The starting design was a 71-residue minibinder that laid three helices against a largely helical surface of its target, protein RRP5 homolog isoform X2 from Eriocheir sinensis.

Target sequence, possibly a single domain: MDFETMLQGSPNSSAVWIQFVSFHLESAEVDKAKAVARRALQVMDAQEEEERLNVWTVLLRLEVLYGGPESVAEAYREALATNDQLKVHLAMAMVYAESENPWRPRGCTSTCPRSSVRS

Starting binder: MSLEERLQKLGKRLERAVEESERPVKEGKKIYYEYKKLKYEVAKENGDLDPEEVLEVLESQTERFRKVFLA

Folding the sequences together gives this model.
């Protein structure tokens, strides 16, 4: 999938950026996944508040899953400074509530219960 | 205290927990539970605030979460 071409046509689409992040995570390229999320925030228009918040939520999740306490705190502070505070607080609470679950990219390939549980 | 003020106060607790590394997962789960509880309370009864305004905030956060994690 050629994400650079897709983003030329839809640079404000958080859905396309998140697919790009997920592509790198499926390849175990966490540093590249974070770089894509950060690049999205550099490219997307400031007025696209909802789309930008979706990307901030991804970045927060990446730091919680793969970063340390300092990078998590820095990303949270940064998100609070540039977005609606209530929405960021709720996004962060949701990220922590889901932190036991691994990243689930589009096209889930997990084994269905039928193959592992027959009783 | 207004529903918005309650949610902001819970958010400040989470912010402190994250900055001080004092059980942020536990605090985040508490705040997410309170968010779901408020969504239920607003859906069942009118409060002192405009329930449609509060539901719009809660619903937009739920949909945004779904986009991030289920896209």

Binder helix 1 lay along target Tyr76, Leu86 and His89, helix 2 covered target Leu90, Ala93 and Ala97, and both touched target Tyr96. Helix 3 and the tail reached target Leu53, Val58 and Arg61. All structures and outcomes here were computed predictions about the interface, not measurements. Each step mutated the incumbent, the best design so far, and only an improvement was carried forward.

Step 1 changed glutamine 8 to glutamate, tyrosine 32 to phenylalanine and arginine 64 to lysine. Gln8 had touched target Leu86, Tyr32 target Ala93, Met94 and Ala97, and Arg64 target Leu53. Carrying these mutations, the design was predicted to bind far more weakly than the incumbent. No reliable pose emerged to show which was responsible.

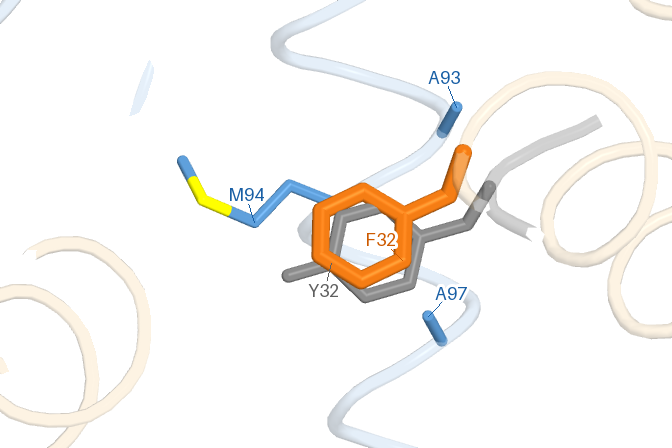
Tyrosine 32 to phenylalanine beside target Ala93, Met94 and Ala97, with the old side chain gray, the new one orange and target residues blue. The close-ups each come from a single predicted structure, whose polar contacts are dashed; the text follows the consensus of the predictions, so the two can differ.

Step 2 changed lysine 39 to tyrosine, at a helix 2 site without lasting target contact. The takeaway was that predicted binding deteriorated. The tyrosine found no partner either, but the binder shifted and its Val68 left target Asn54, Thr57 and Val58, which may have outweighed new packing on target Leu90.

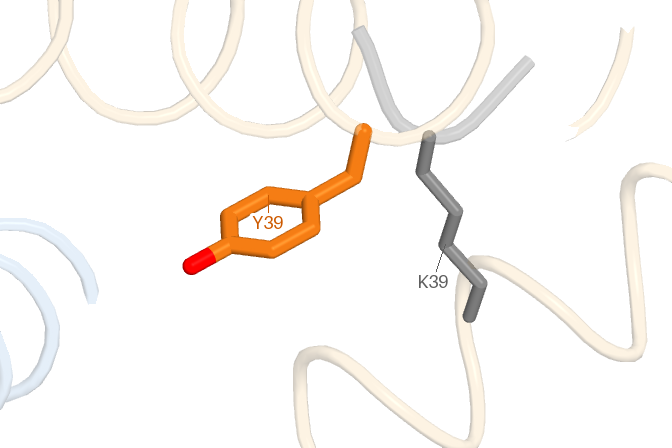
Lysine 39 to tyrosine, with no target residue near enough to draw.

Step 3 changed glycine 11 to aspartate, lysine 12 to glutamate and leucine 14 to tyrosine, all in helix 1. Gly11 had made a backbone hydrogen bond to target His89, which Lys12 grazed, while Leu14 sat among target Tyr76, Met92, Ala93 and Tyr96. With these applied, modelled binding went down sharply. The binder could not be placed with confidence; added bulk and polarity may have crowded a close-fitting helix face.

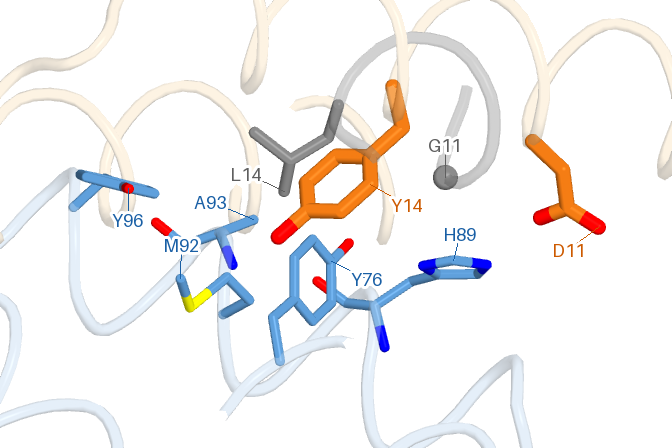
Leucine 14 to tyrosine and glycine 11 to aspartate, overlaid on the earlier pose near target Tyr76, His89 and Tyr96.

Step 4 changed only arginine 64 to lysine, where helix 3 rested on target Leu53. This mutation greatly weakened predicted binding and left the pose uncertain. Since the charge was conserved, arginine's reach or flat guanidinium group probably mattered. This change alone could have accounted for step 1.

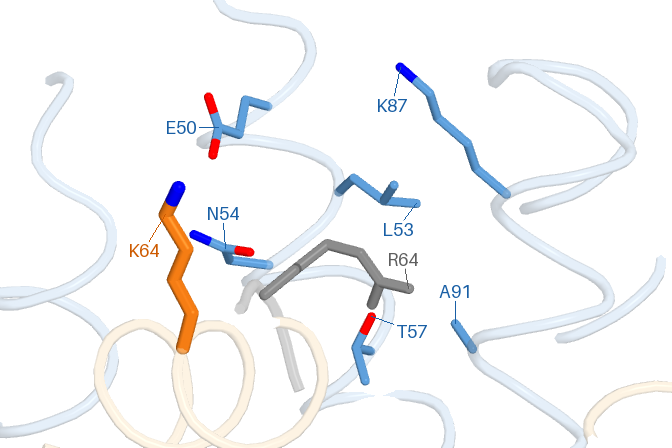
Arginine 64 to lysine, overlaid on the earlier pose near target Glu50, Leu53 and Asn54.

Step 5 changed glutamine 8 to glutamate, lysine 29 to leucine and lysine 39 to tyrosine. Gln8 had touched target Leu86, and Lys29 had lain on target Ala97 while forming a salt bridge with target Glu100. So altered, the design was expected to bind more weakly than the incumbent. Leu29 kept the packing but lost the bridge, and Glu8 lost its contact, though Tyr39 had already been costly alone.

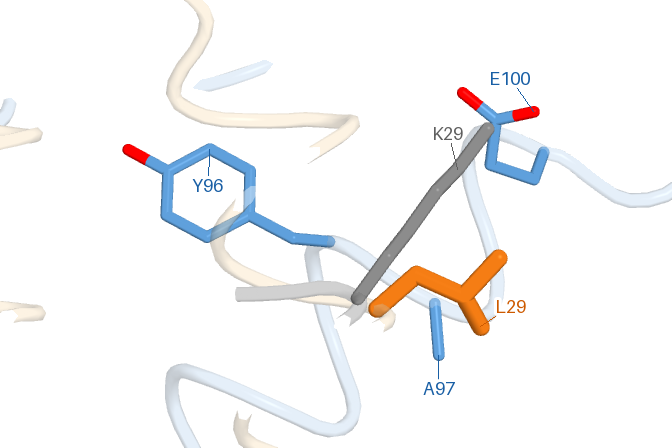
Lysine 29 to leucine beside target Tyr96, Ala97 and Glu100.

Step 6 changed glutamate 15 to aspartate, lysine 67 to arginine and valine 68 to threonine. Glu15 had met target Tyr76 and Leu80, Lys67 had brushed target Glu51 and Asn54, and Val68 had rested on target Asn54, Thr57 and Val58. The upshot was that computed binding deteriorated severely. No dependable pose remained, so the shorter reach of Asp15 was only one possible cause.

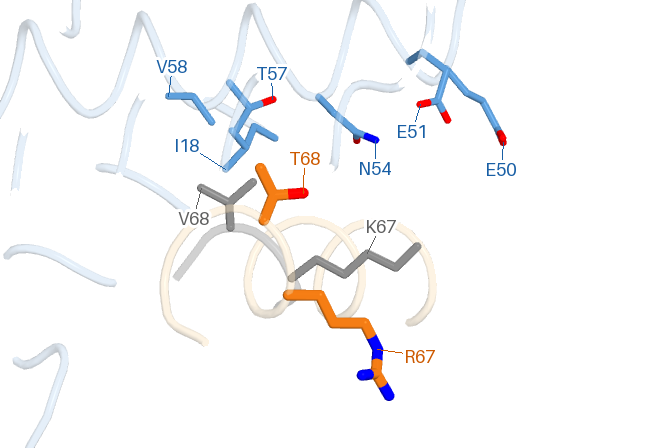
Valine 68 to threonine and lysine 67 to arginine near target Glu51, Asn54 and Val58.

Step 7 changed glutamate 19 to histidine, tyrosine 32 to phenylalanine and valine 68 to threonine. Glu19 had skimmed target Ala73 and Arg77, while Tyr32 and Val68 held the patches around target Ala93 and Thr57. With these applied, predicted binding went up, and the variant became the incumbent. In a shifted pose, His19 settled on target Ala73, Phe32 kept the tyrosine's partners, and Thr68 had no stable contact. Phenylalanine plausibly suited that nonpolar patch, but no mutation could be credited separately.

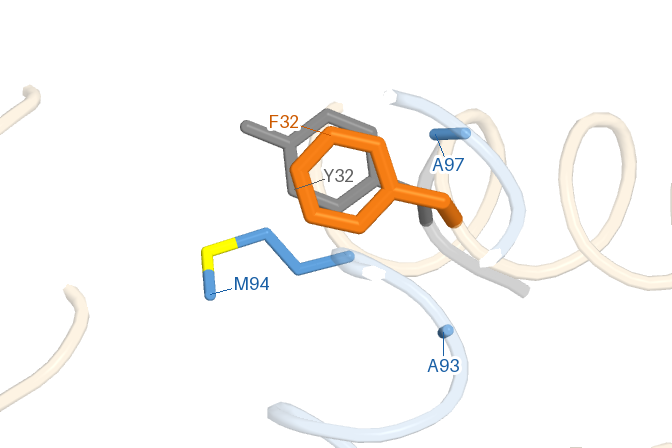
Tyrosine 32 to phenylalanine against target Ala93, Met94 and Ala97.

Step 8 changed arginine 23 to asparagine, at a loop position with no persistent target contact. The mutation strengthened modelled binding and was kept. The pose moved, yet Asn23 also stayed off the target, so contacts did not explain the gain. Asparagine often suits turns and may have helped position the helices.

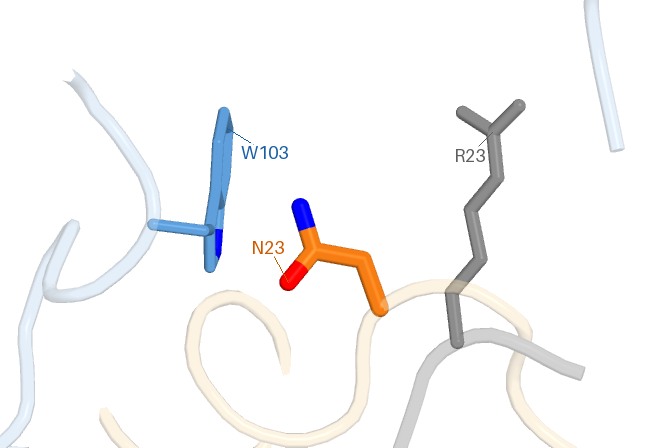
Arginine 23 to asparagine near target Trp103.

Step 9 changed valine 18 to methionine, phenylalanine 32 to isoleucine and lysine 39 to tryptophan. Val18 had nestled among target Ala73, Tyr76 and Tyr96, Phe32 had covered target Ala93, Met94 and Ala97, and Lys39 had been free. Carrying these, the design was a far weaker predicted binder than the incumbent. It had no trustworthy pose, hinting that shape mattered as well as hydrophobicity.

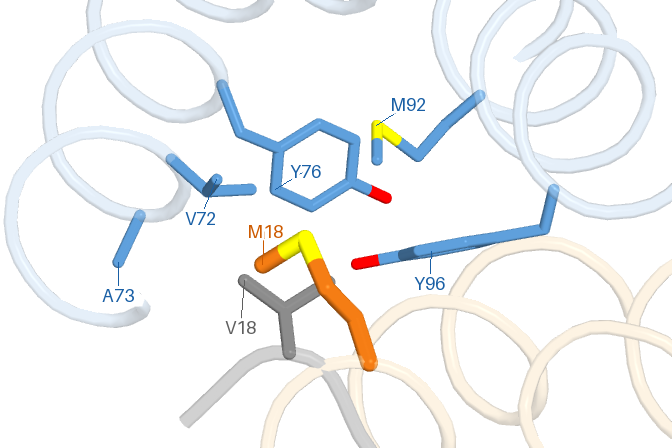
Valine 18 to methionine among target Ala73, Tyr76 and Tyr96.

Step 10 changed leucine 58 to phenylalanine, at a helix 3 site lacking a regular target partner. The takeaway was that expected binding deteriorated. Phe58 stayed unengaged while the binder shifted and its Val18 reached target Met92, which offered no clear explanation.

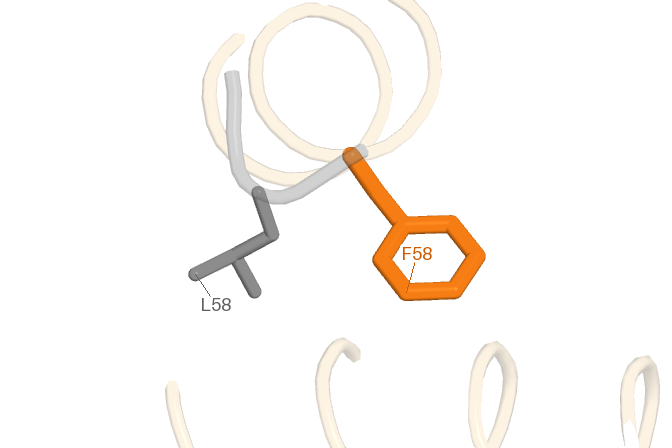
Leucine 58 to phenylalanine, with the old binder overlaid on the new pose and no target residue close enough to draw.

Step 11 changed valine 25 to arginine, phenylalanine 32 back to tyrosine and glutamate 63 to lysine. Val25 had touched target Tyr96, Ser99 and Glu100, Phe32 its usual patch, and Glu63 nothing consistently. With these applied, computed binding fell steeply. The pose shifted, although Tyr32 kept the same partners and Arg25 hydrogen-bonded to the backbone of target Val64 and Ser99. Those bonds may not have repaid the cost of partly burying a charge.

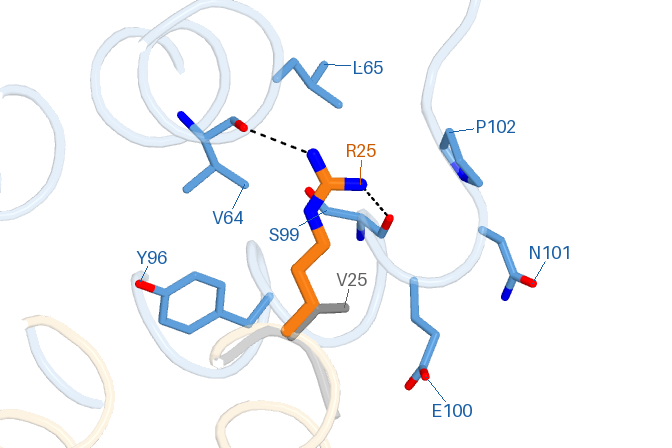
Valine 25 to arginine near target Val64, Tyr96 and Ser99.

Step 12 tried lysine 39 to tyrosine on the current incumbent, whose lysine still lacked a partner. The mutation greatly weakened predicted binding. Tyr39 only grazed target Leu86, and the binder shifted, bringing its Phe69 onto target Leu25 and Leu62. These added contacts did not explain the loss.

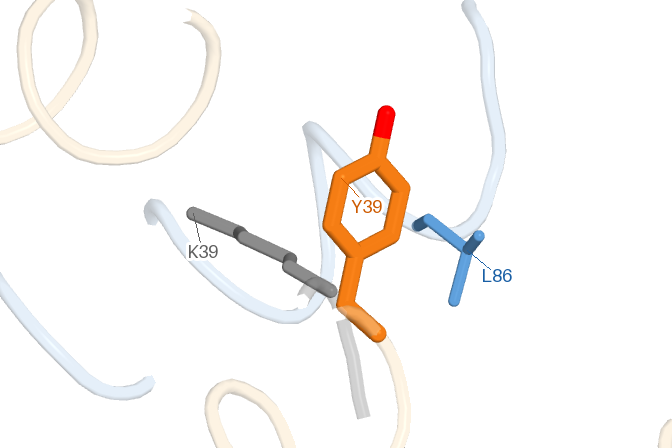
Lysine 39 to tyrosine near target Leu86, with the old binder overlaid on the new pose.

Step 13 changed the same unengaged lysine 39 to arginine. Carrying it, the design was expected to bind far more weakly than the incumbent. Arg39 made no lasting contact, but the pose moved again, suggesting that this position influenced docking indirectly.

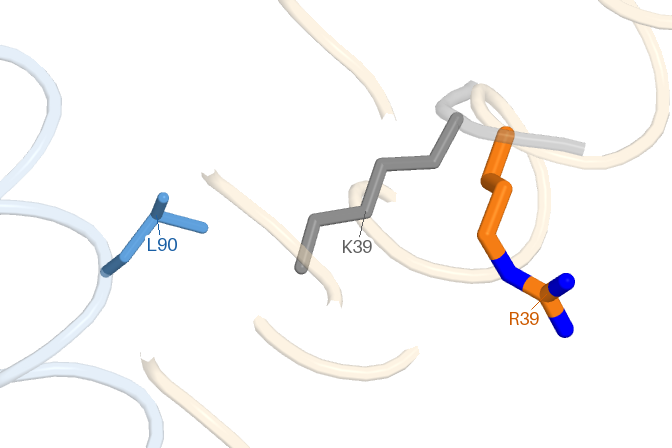
Lysine 39 to arginine near target Leu90.

Step 14 changed lysine 39 to tyrosine, leucine 58 to phenylalanine and glutamine 61 to asparagine. None of the old residues held the target steadily in the incumbent. The upshot was that predicted binding improved, and all were carried forward. In a shifted pose, Phe58 lay against target Leu90, Tyr39 brushed target Leu86 and Leu90, and Asn61 brushed target Met94. Binder Thr62 gained target Glu98, and binder Phe65 gained target Arg61 and Val95. Tyr39 and Phe58 had each lost alone on this background, so either the mutations cooperated or Asn61, never tested alone, outweighed them.

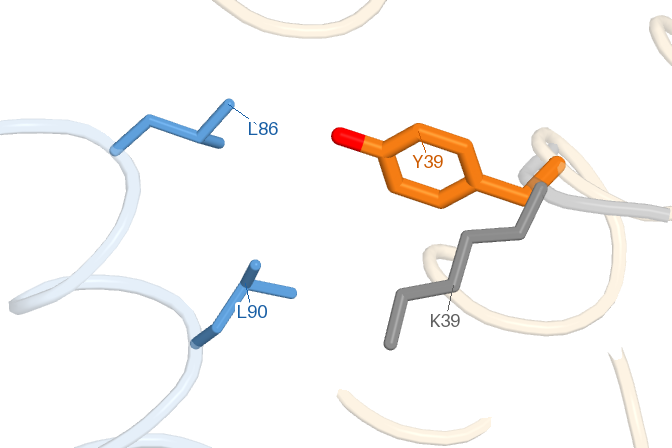
Lysine 39 to tyrosine beside target Leu86 and Leu90.

Step 15 changed valine 25 to glutamine, lysine 30 to glutamate and phenylalanine 69 to tyrosine. Val25 had touched target Tyr96, Lys30 had been free, and Phe69 in the tail had lain against target Leu25, Val58 and Arg61. With these applied, modelled binding went far down. Gln25 touched target Tyr96 and Ser99, but Tyr69 merely skimmed target Val58 and Trp103, and helix 3 lost some packing. The added hydroxyl may have displaced the ring from a largely nonpolar site.

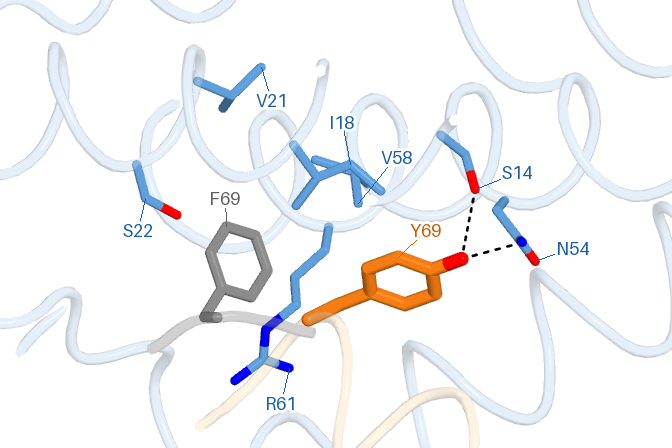
Phenylalanine 69 to tyrosine near target Ile18, Val58 and Arg61.

Step 16 changed leucine 14 to phenylalanine, amid target Tyr76, His89, Met92 and Tyr96. The mutation greatly weakened computed binding, leaving no convincing pose. Together with the tyrosine in step 3, this suggested a pocket too tight for an aromatic ring.

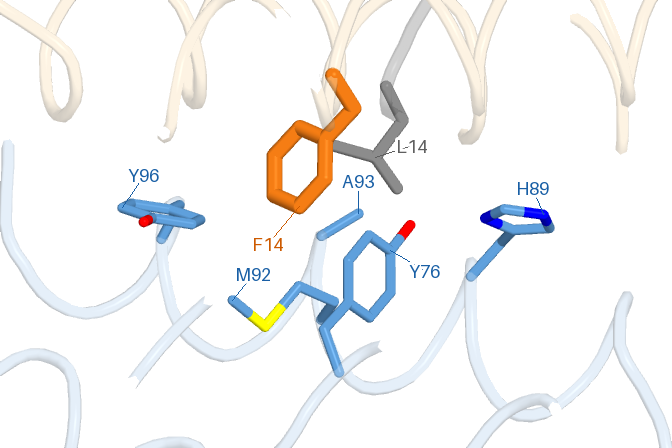
Leucine 14 to phenylalanine among target Tyr76, His89, Met92 and Tyr96.

Step 17 changed leucine 7 to valine, leucine 14 to methionine and phenylalanine 69 to leucine. Leu7 had touched target Leu86, while Leu14 and Phe69 filled the sites just described. Carrying these, the design was a weaker predicted binder than the incumbent. Val7 kept its partner, and flexible Met14 stayed in the pocket, adding target Ala93. However, Leu69 no longer reached target Leu25, and binder Phe65 lost target Val95 and Glu98, so looser packing near the tail was a plausible cause.

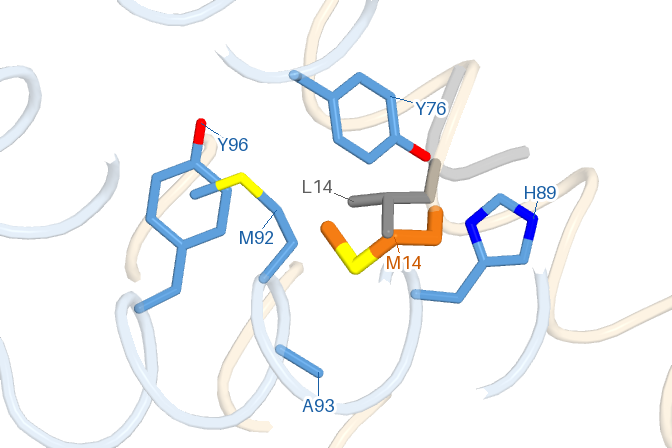
Leucine 14 to methionine among target Tyr76, Met92, Ala93 and Tyr96.

Step 18 changed proline 24 to serine, where the start of helix 2 met target Tyr96. The takeaway was that predicted binding deteriorated sharply. Ser24 kept that contact, so the loss perhaps reflected proline's role in stiffening the backbone.

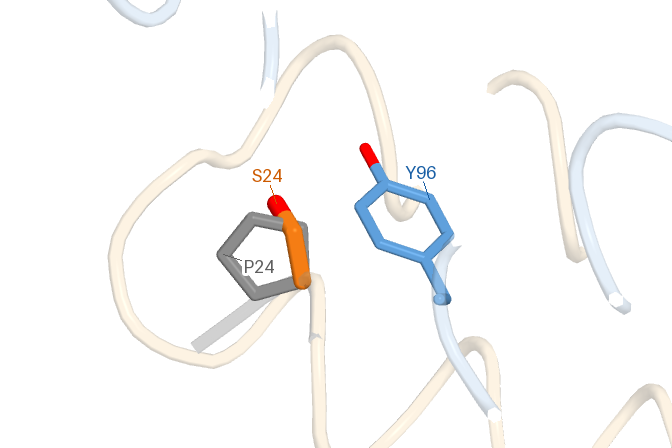
Proline 24 to serine beside target Tyr96.

Step 19 changed phenylalanine 65 to arginine in helix 3, where the ring had lain among target Thr57, Arg61, Met94, Val95 and Glu98. With this applied, expected binding went down. Arg65 formed a salt bridge with target Glu50, a hydrogen bond to target Asn54 and a backbone hydrogen bond with target Arg61, and leaned on target Leu53 and Thr57. These apparently did not replace the ring's cover of target Met94 and Val95.

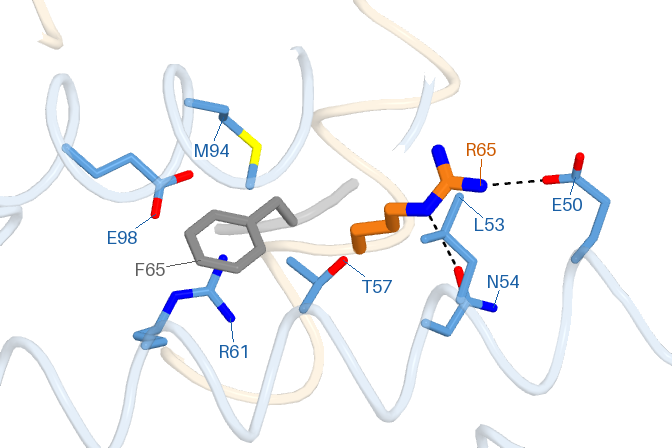
Phenylalanine 65 to arginine near target Glu50, Asn54, Arg61 and Met94.

The best design came from step 14 and was predicted to bind far better than the start. Its new residues were His19, Asn23, Phe32, Tyr39, Phe58, Asn61 and Thr68.

Final binder: MSLEERLQKLGKRLERAVHESENPVKEGKKIFYEYKKLYYEVAKENGDLDPEEVLEVFESNTERFRKTFLA

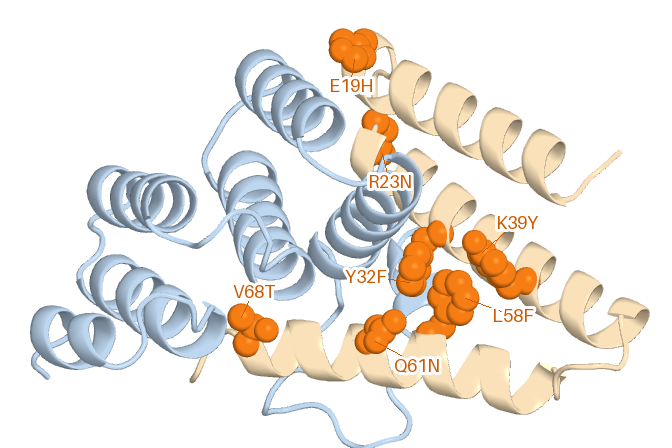
The final complex, with the target pale blue, the binder pale orange and side chains that differ from the start as orange spheres.

For this target, the predictions favored closely fitted, mostly nonpolar packing. Around target Tyr76 and Tyr96, that meant aliphatic binder residues Leu14, Val18 and Val25, along with rigid Pro24. Aromatic binder residues suited the rest: Phe32 over target Ala93, Met94 and Ala97, Tyr35 and Phe58 on target Leu90, Phe65 over target Met94 and Val95, and Phe69 against target Leu25 and Val58. Binder Leu7 covered target Leu86, and binder Arg66 supplied a salt bridge to target Glu98.

Within the binder, the predictions also favored asparagine at loop position 23, but Tyr39 and Phe58 only together and alongside Asn61. They disfavored an aromatic ring at 14, serine at 24, lone substitutions at 39 and, in the starting design, lysine at 64. Variants with more polar side chains at 25 and 69 lost too, though never tested singly, and trading the ring at 65 for a salt bridge and hydrogen bonds lowered predicted binding.